# Reading a Binding Site Around Arg115: Lessons from a Minibinder

What should a small protein place against an arginine when the only other charged residue in the site is a lysine? That is the puzzle on this face of the target, a spore coat protein U domain-containing protein. Everything here about structure and binding is inferred by computation; none of it has been observed in an experiment.

Target sequence: MNKMTQTALAALVLGACSTAIYAGDEDRGGQPSGPSGCSVDCEGKIDIELKVDPHCELQVLTPKIVLEDKAGGDTKNGSFKVGANATYKIELSTANNSNLKMGANSIPITIKTTRGGTVIPMGVTPNQPYLLGGWTAYNVEVKSPEVGVTKPVGTYTEQYRIKVSF

Starting binder, 65 residues: MKIYIEKEIIDGEDYILIHALDDVSKKDLKKLFKFAEKLSKAEGTDNVDIQLKDGIENKDAVELN

A model of the two together, with the target as the first chain:
Amino acid sequence: MNKMTQTALAALVLGACSTAIYAGDEDRGGQPSGPSGCSVDCEGKIDIELKVDPHCELQVLTPKIVLEDKAGGDTKNGSFKVGANATYKIELSTANNSNLKMGANSIPITIKTTRGGTVIPMGVTPNQPYLLGGWTAYNVEVKSPEVGVTKPVGTYTEQYRIKVSF
Amino acid sequence: MKIYIEKEIIDGEDYILIHALDDVSKKDLKKLFKFAEKLSKAEGTDNVDIQLKDGIENKDAVELN
């Protein structure tokens, strides 16, 4: 979002008025002419600097995935996107080791995260490439089994967590 | 939706980038992920990224249905 691209040039500044005609600590870039004036050319510089720090942004595009108890199970997808100005790490985790929970009751699910054709496993995955000017999209596929009468009535939950860092 | 596909070298590896608008719908984003998976298989590479951006001004952009 905040894209400020500046090319920091290490340019040779021609005409720097530093003629070393002194010895000692008072060498302020020589004065080849008069005792109080500049030489033929009077020059100076102002160094201008902007520091760009590493920056990342994360947007969860699907804040809630609602699975349904269907014959044969259910599959739902969510997504998130990452914008970064440097190569980043992504850490994926779940609160209940990929189990929907209601008290002591548990329904196992599978969660598959992809970036294009690449599967992103649970845990920390380094070396995520970045591209300026856009967001990299990630898909989160969640599969649940058929439940039917095998689990008590109620609402079963899990939490999928995303952390982006450098 | 309009997409633009390009190849780029990132860290010495070939990538296929699928560019789309950042305001794509949930349904269109699902289509993009499906397309990326198919493209990954067809090209024999996992390096297929979806990049969402504010605009697609490349005249080589195509329509993905």
């Amino acid at each position: 979002m905040n894209k400020m691209t500046q090319t920091a040039l290490a340019a040779l500044v021609l005409g720097a008025c530093s003629t070393a005609i002194y010895a000692g600590d008072e060498d302020r870039g020589g004065q080849p002419s008069g005792p109080s004036g500049c030489s033929v050319d009077c020059e100076g510089k102002i160094d201008i600097e902007l520091k760009v720090d590493p920056h990342c942004e994360l947007q969860v595009l699907t804040p809630k995935i609602v699975l349904e108890d269907k014959a044969g199970g259910d599959t739902k997808n969510g997504s998130f996107k990452v914008g970064a100005n440097a190569t980043y790490k992504i850490e994926l985790s779940t609160a209940n080791n990929s189990n929907l929970k209601m008290g002591a009751n548990s329904i196992p699910i599978t969660i598959k995260t992809t970036r294009g054709g690449t599967v992103i496993p649970m845990g920390v995955t380094p070396n995520q490439p970045y591209l300026l000017g856009g967001w990299t999209a990630y898909n989160v596929e969640v599969k649940s089994p058929e439940v039917g009468v095998t689990k008590p009535v109620g609402t079963y939950t899990e939490q999928y967590r995303i952390k982006v860092s450098f | 939706m309009k997409i633009y596909i390009e190849k780029e070298i990132i860290d010495g590896e070939d990538y296929i980038l699928i560019h789309a608008l950042d305001d794509v719908s949930k349904k269109d984003l699902k289509k993009l992920f499906k397309f990326a998976e198919k493209l990954s298989k067809a090209e024999g590479t996992d390096n297929v990224d979806i990049q969402l951006k504010d605009g697609i001004e490349n005249k080589d952009a195509v329509e993905l249905n």

The arginine is the target's Arg115. Around it lie exposed strand edges, several glycines and a loop carrying Pro129 and Leu131. The binder's third strand pairs through its backbone with the target's Ala137 and Trp135. Its Asp49 forms a salt bridge with Arg115, and its Asp22 forms one with the target's Lys81. Ile10, Tyr15 and Leu17 cover the Pro129 and Leu131 loop, while helix 1 lies over Ser79, Ala137 and Asn139. This design is the first template.

## 1. Lysine 30 to glutamine, phenylalanine 33 to glutamine

What happens when two helix 1 residues, one charged and one aromatic, both become glutamine? The double mutant is predicted to be advantageous and becomes the template. Lys30 only grazes the target's Asn77, whereas Gln30 rests firmly against it. Phe33 lies over Ser79, Ala137, Tyr138 and Asn139; Gln33 keeps Asn139 and hydrogen-bonds to Thr114 and the backbone of Gly116. A likely reason is that an amide suits these polar neighbors, though the two changes are not separated.

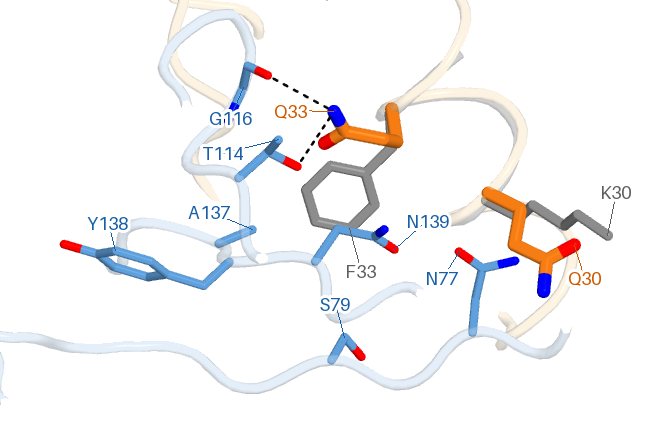
Phenylalanine 33 to glutamine and lysine 30 to glutamine near the target's Asn77, Thr114, Gly116 and Asn139, with the old side chains gray, the new ones orange and the target's residues blue. Only one of the repeated predictions is pictured each time, with dashes for its possible hydrogen bonds; the text counts only contacts that most of the models share.

## 2. Valine 48 to tyrosine, aspartate 54 to valine

Can strand 3 carry a large aromatic at 48 while the loop residue at 54 loses its charge? Computed binding goes down sharply, and the template stays. Val48 pairs backbone to backbone with the target's Gly117, and Asp54 lightly meets Lys81, Gly133 and Trp135. In the mutant the model cannot settle how the binder sits, so there are no new contacts to read. Tyrosine's bulk beside Gly117 may contribute, but the pair leaves this open.

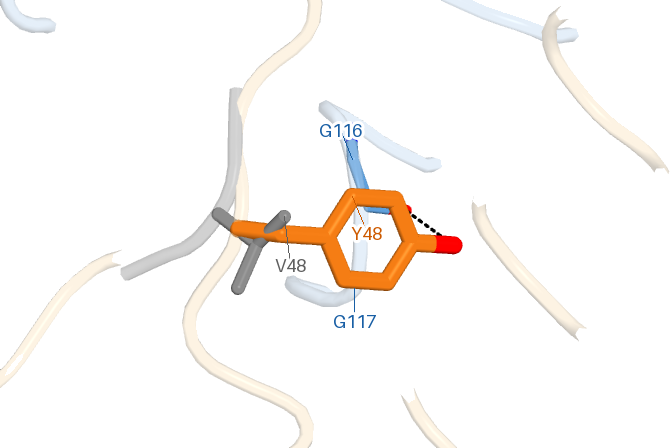
Valine 48 to tyrosine near the target's Gly116 and Gly117.

## 3. Glutamate 37 to glutamine, leucine 52 to lysine

How does the interface respond if Glu37 on helix 1 becomes neutral and Leu52 on strand 3 becomes charged? The combination is predicted to be severely damaging, so the template is unchanged. Glu37 makes only slight contact with Gly116. Leu52 does more, touching the target's Lys81 and Ala137 and pairing with Trp135 through the backbone. The mutant has no reliable placement. One plausible cause is that lysine puts a positive charge near Lys81, which is also positive.

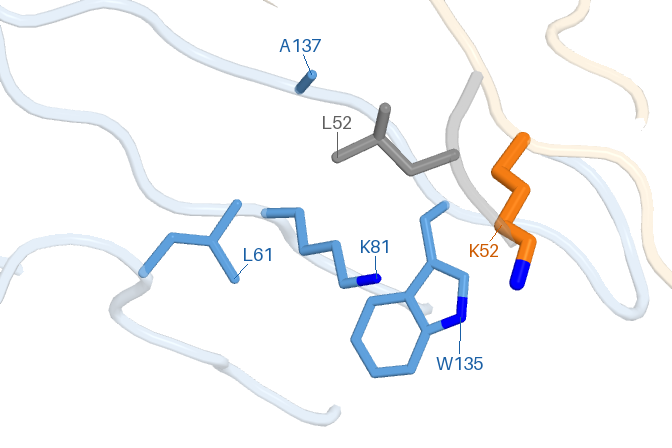
Leucine 52 to lysine near the target's Leu61, Lys81, Trp135 and Ala137.

## 4. Aspartate 49 to valine, glutamine 51 to leucine

Would two polar residues on strand 3 serve better as hydrophobic ones? This mutant shows a large predicted loss, and the template holds. Asp49 forms the salt bridge to Arg115. Gln51 touches Leu131 and hydrogen-bonds to Thr136 and the backbone of Trp135. Valine and leucine side chains can make neither kind of polar contact, which may explain the drop. The model gives no dependable arrangement for the pair, so neither change can be singled out.

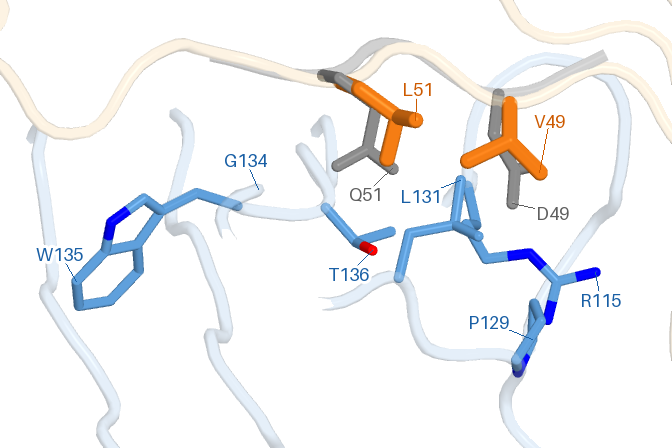
Glutamine 51 to leucine and aspartate 49 to valine near the target's Arg115, Leu131, Trp135 and Thr136.

## 5. Tyrosine 15 to phenylalanine, alanine 36 to serine

What if strand 2 loses one hydroxyl at 15 and helix 1 gains one at 36? Together these small changes are predicted to diminish binding greatly, and the template remains. Tyr15 lies against the target's Pro129 and Ala36 against Gly116. With the mutant's position unresolved, the contacts do not explain so large an effect from such modest edits.

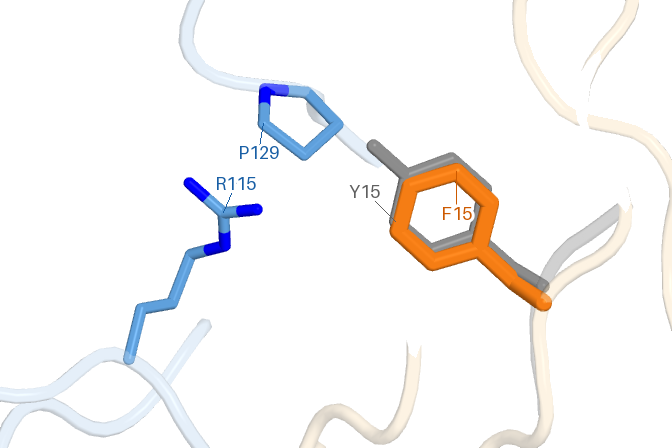
Tyrosine 15 to phenylalanine near the target's Arg115 and Pro129.

## 6. Glutamine 33 to histidine, alanine 36 to valine

Can histidine stand in for Gln33 while a larger side chain occupies 36? Computed binding goes down, and the template is kept. His33 touches Tyr138 and Asn139 but loses the hydrogen bonds to Thr114 and the backbone of Gly116. Val36 still meets Gly116, and elsewhere Gln51 loses its bond to the backbone of Trp135. The missing polar contacts are a reasonable explanation, though the valine may share the blame.

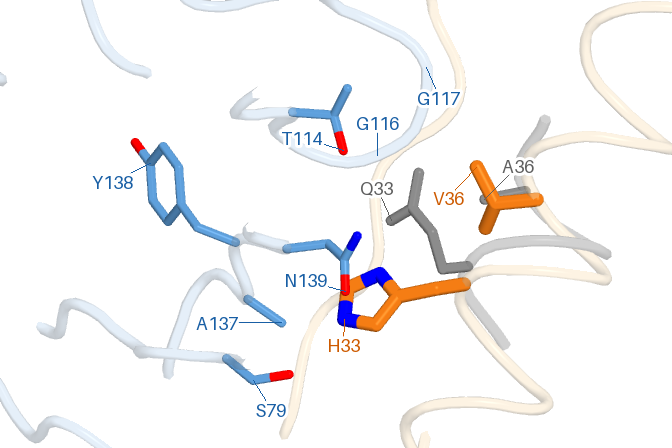
Glutamine 33 to histidine and alanine 36 to valine near the target's Thr114, Gly116, Tyr138 and Asn139.

## 7. Glutamate 8 to valine, isoleucine 50 to tryptophan

Is there space for tryptophan in the middle of strand 3, with Glu8 on strand 1 also made hydrophobic? The mutant is predicted to be strongly damaging; the template does not move. Glu8 has no lasting contact with the target. Ile50 is central, lying on Ala137 and pairing with it through the backbone. The new arrangement is unclear, but tryptophan's much greater size could be hard to fit there.

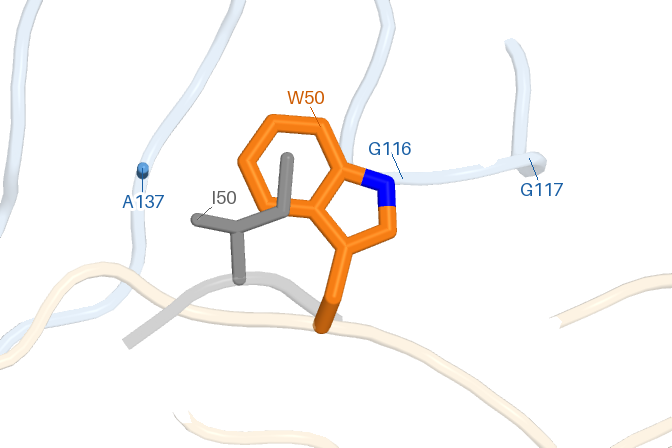
Isoleucine 50 to tryptophan near the target's Gly116, Gly117 and Ala137.

## 8. Aspartate 22 to asparagine, lysine 26 to histidine

What do two charged residues offer when replaced by asparagine in the loop and histidine on helix 1? This pair brings a large predicted gain and becomes the template. Asp22 has no lasting contact in the previous template. Asn22 hydrogen-bonds to Lys81 through both backbone and side chain, and touches Trp135. Lys26 only brushes Thr62 and Asn77; His26 settles against both and Gly78, with side-chain hydrogen bonds to Ser79 and the backbone of Asn77. Less charge and more hydrogen bonding probably suit this polar patch, but credit belongs to the pair.

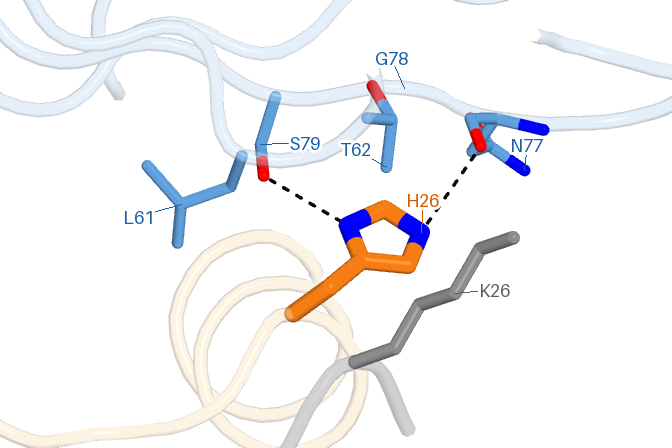
Lysine 26 to histidine near the target's Thr62, Asn77, Gly78 and Ser79.

## 9. Alanine 36 to threonine, valine 48 to glutamate

How do the target's glycines receive a threonine from helix 1 and a glutamate from strand 3? Predicted binding falls steeply, leaving the template in place. Ala36 touches Gly116, and Val48 holds its backbone pairing with Gly117. The mutant has no trustworthy position, so the lost contacts cannot be assigned. Glutamate's charge beside an uncharged glycine is one possible cost.

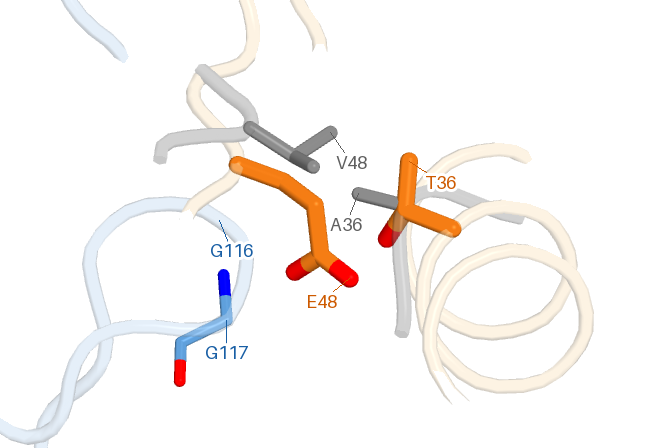
Valine 48 to glutamate and alanine 36 to threonine near the target's Gly116 and Gly117.

## 10. Leucine 29 to methionine, serine 40 to methionine

Do two longer, flexible side chains on helix 1 give the binder a better hold? The double mutant is predicted to be heavily damaging, and the template stands. Yet Met29 gains firm contact with Leu61, Ser79 and Ala137, and Met40 with Gly117. Meanwhile Ile10 and Tyr15 lose Pro129, and His26 loses Asn77. The new contacts may come at the expense of the loop, an inference that cannot divide the effect between the changes.

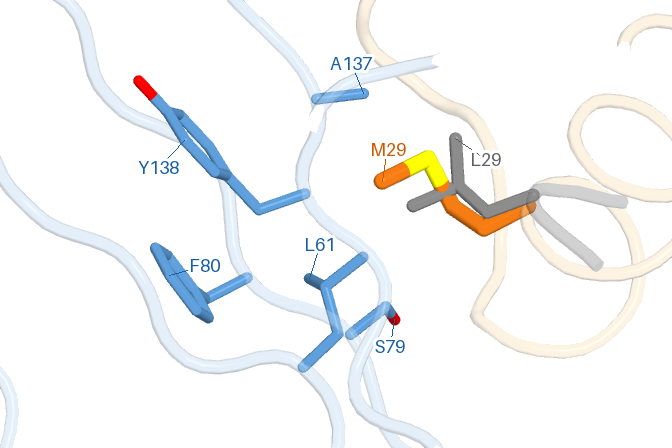
Leucine 29 to methionine near the target's Leu61, Ser79, Phe80, Ala137 and Tyr138.

## 11. Asparagine 22 to aspartate, glutamine 33 to phenylalanine

What if both positions return to their starting residues in the current template? Computed binding goes down, so the template is retained. Asp22 recovers a salt bridge with Lys81 but loses Asn22's hydrogen bonds and its contact with Trp135. Phe33 covers Ala137, Tyr138 and Asn139 without the bonds to Thr114 and Gly116. His26 also loses Thr62, Asn77 and Gly78. Lost hydrogen bonding at both sites is a plausible reason, shared between them.

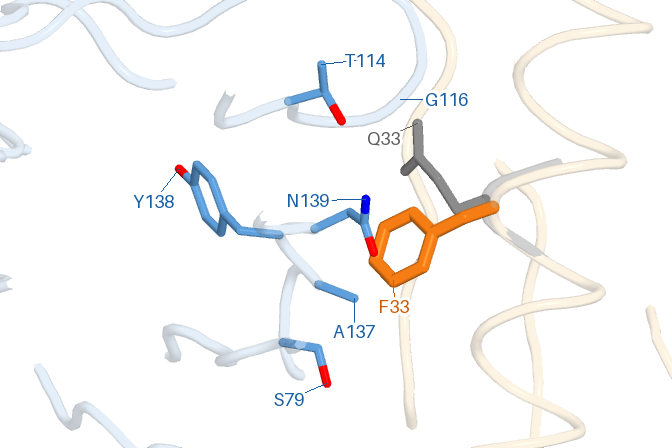
Glutamine 33 to phenylalanine near the target's Thr114, Gly116, Ala137, Tyr138 and Asn139.

## 12. Histidine 19 to leucine, aspartate 49 to leucine

Can leucine replace the acid facing Arg115, with another leucine at 19 on strand 2? The mutant is predicted to boost binding and becomes the template. Position 19 has no lasting target contact before or after. Leu49 gives up the salt bridge but still touches Arg115 and adds Pro129. Nonpolar contact with the proline may outweigh the lost charge pairing, although a contribution from Leu19 cannot be excluded.

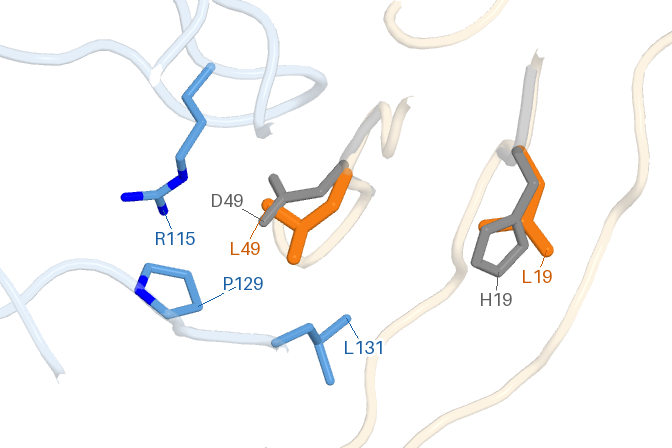
Aspartate 49 to leucine and histidine 19 to leucine near the target's Arg115, Pro129 and Leu131.

## 13. Glutamine 30 to lysine, leucine 49 to valine

Does the leucine's size matter at 49, and does lysine work again at 30? This combination gives a predicted loss, and the template is not replaced. Lys30 still rests on Asn77. Val49, however, makes only passing contact with Arg115, Pro129 and Thr136, where Leu49 sits firmly on the first two. Valine's shorter side chain probably covers less, but lysine's return may also count.

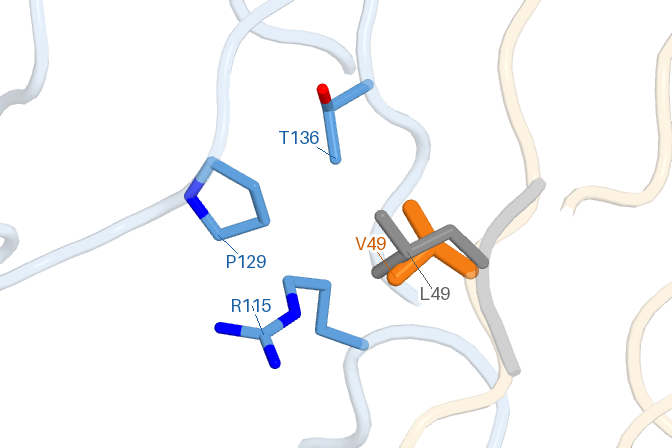
Leucine 49 to valine near the target's Arg115, Pro129 and Thr136.

## 14. Tyrosine 15 to isoleucine, alanine 36 to threonine

Could a branched aliphatic do tyrosine's work at 15 while threonine sits at 36? Computed binding drops, and the template carries on. Thr36 keeps Gly116, but Ile15 has no lasting hold on Pro129. Ile10 also loses Pro129 and Leu131, and Leu17 loses Leu131, while Lys53 gains Leu131 and Gly134. The loss of an aromatic beside proline may weaken the cover on this loop, though threonine's part is unknown.

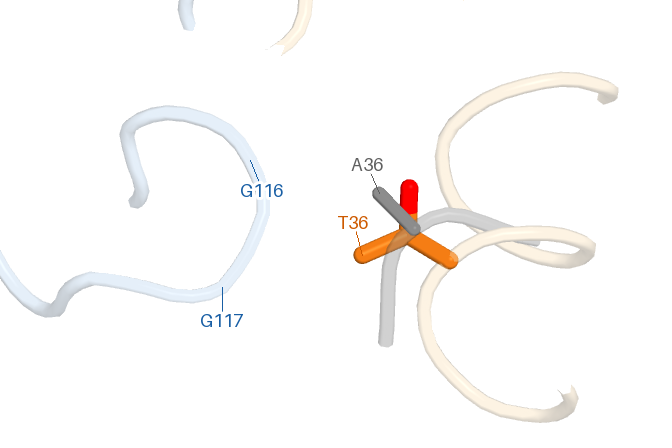
Alanine 36 to threonine near the target's Gly116 and Gly117.

## 15. Leucine 29 to valine, glutamine 33 to glutamate

If glutamate keeps much of glutamine's shape, is it an equal at 33, with a smaller valine at 29? The pair is predicted to diminish binding, and the template persists. Glu33 still hydrogen-bonds to Thr114 and Gly116, and adds the backbone of Gly117. Val29 keeps Ser79 but loses Leu61, and His26 loses Asn77 and Gly78. Hydrogen bonds alone therefore do not tell the story; glutamate's added charge or valine's smaller size could be responsible.

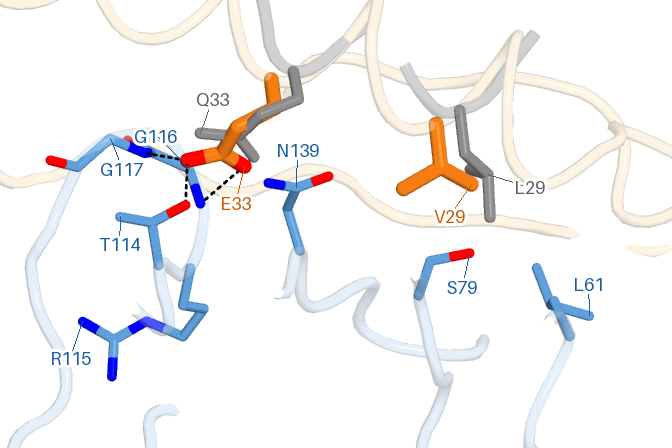
Glutamine 33 to glutamate and leucine 29 to valine near the target's Leu61, Ser79, Thr114, Gly116 and Asn139.

## 16. Serine 25 to asparagine, leucine 52 to phenylalanine

What does an aromatic do at 52, next to Trp135, when Ser25 in the loop becomes asparagine? The result is a large predicted loss, with no change of template. Asn25 makes the same slight contact with Leu61 as serine does. Phe52 keeps the backbone pairing with Trp135 and gains side-chain contact with it and Lys81. But Tyr15 loses Pro129, and Ile10 and Leu17 lose Leu131. Phenylalanine's bulk may disturb the fit elsewhere.

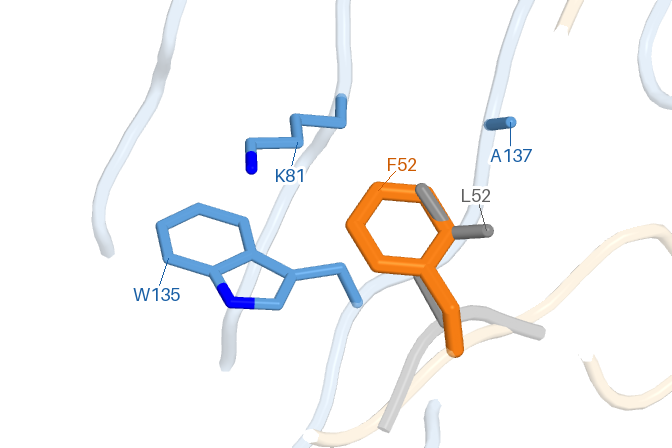
Leucine 52 to phenylalanine near the target's Lys81, Trp135 and Ala137.

## 17. Tyrosine 15 to threonine, glutamine 51 to lysine

Can smaller and charged polar residues take over at 15 and 51? The mutant is predicted to be severely damaging, and the template survives. Thr15 loses Pro129. Lys51 touches Leu131 and Gly134 and hydrogen-bonds to the backbone of Leu132, but gives up Thr136. Ile10 and Leu17 also lose their loop contacts. Threonine is probably too small to replace tyrosine's cover, while the lysine's share remains unresolved.

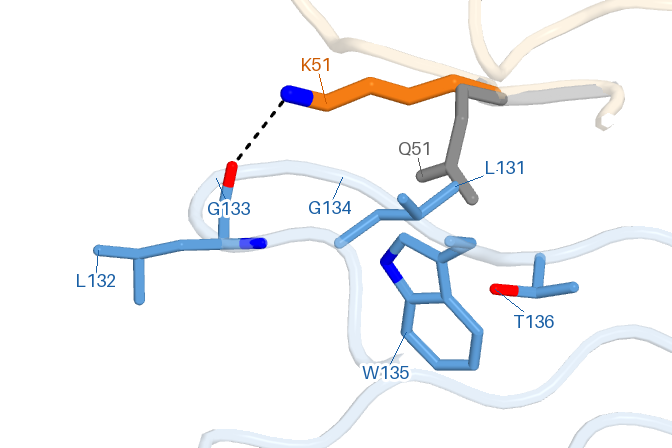
Glutamine 51 to lysine near the target's Leu131, Leu132, Gly134 and Thr136.

## 18. Valine 48 to isoleucine, lysine 53 to arginine

Do two conservative changes on strand 3 alter anything? They are predicted to be tolerated, with binding about level, so the template is kept. Ile48 preserves the backbone pairing with Gly117. Arg53, like Lys53, makes only light contact with Gly133 and Gly134, adding a touch of Leu131. Similar size at 48 and the same charge at 53 fit the small effect.

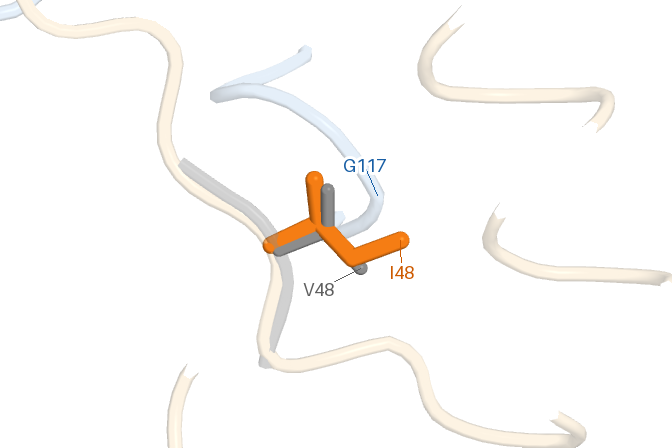
Valine 48 to isoleucine near the target's Gly117.

## The design that emerges

The best design is the template set by the histidine 19 and aspartate 49 mutant. It carries six changes from the start: glutamine at 30 and 33, asparagine at 22, histidine at 26, and leucine at 19 and 49. Its predicted binding is far better than the starting design's, and its interface is modelled with confidence.

Final binder: MKIYIEKEIIDGEDYILILALNDVSHKDLQKLQKFAEKLSKAEGTDNVLIQLKDGIENKDAVELN

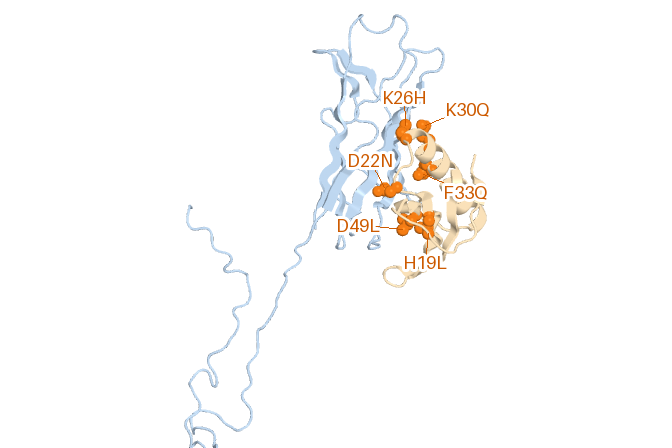
The whole final complex, with the target pale blue, the binder pale orange and the side chains that differ from the start shown as orange spheres.

## What this target wants from a binder

The predictions favor a strand 3 that keeps its backbone pairing with Gly117, Ala137 and Trp135. Valine or isoleucine suits 48, and isoleucine 50 and leucine 52 are best left alone: every larger or charged residue tried at these three positions came with a large predicted loss, always beside a second change.

Against the Pro129 and Leu131 loop, they favor Ile10, Tyr15 and Leu17, with glutamine at 51 and leucine at 49. Position 49 shows that a salt bridge to Arg115 is not essential, and that valine seems a weaker substitute for leucine.

On helix 1, neutral polar residues look best: glutamine at 33 facing Thr114 and Gly116, and histidine at 26 near Asn77 and Ser79. Leucine at 29 and small alanine at 36 also seem worth keeping. In the neighboring loop, asparagine at 22 appears to suit Lys81 better than aspartate.

What should be avoided? Above all, gaining a contact in one place while losing the loop in another. Because the changes came in pairs, each single-residue lesson is a lead to test, not a settled rule.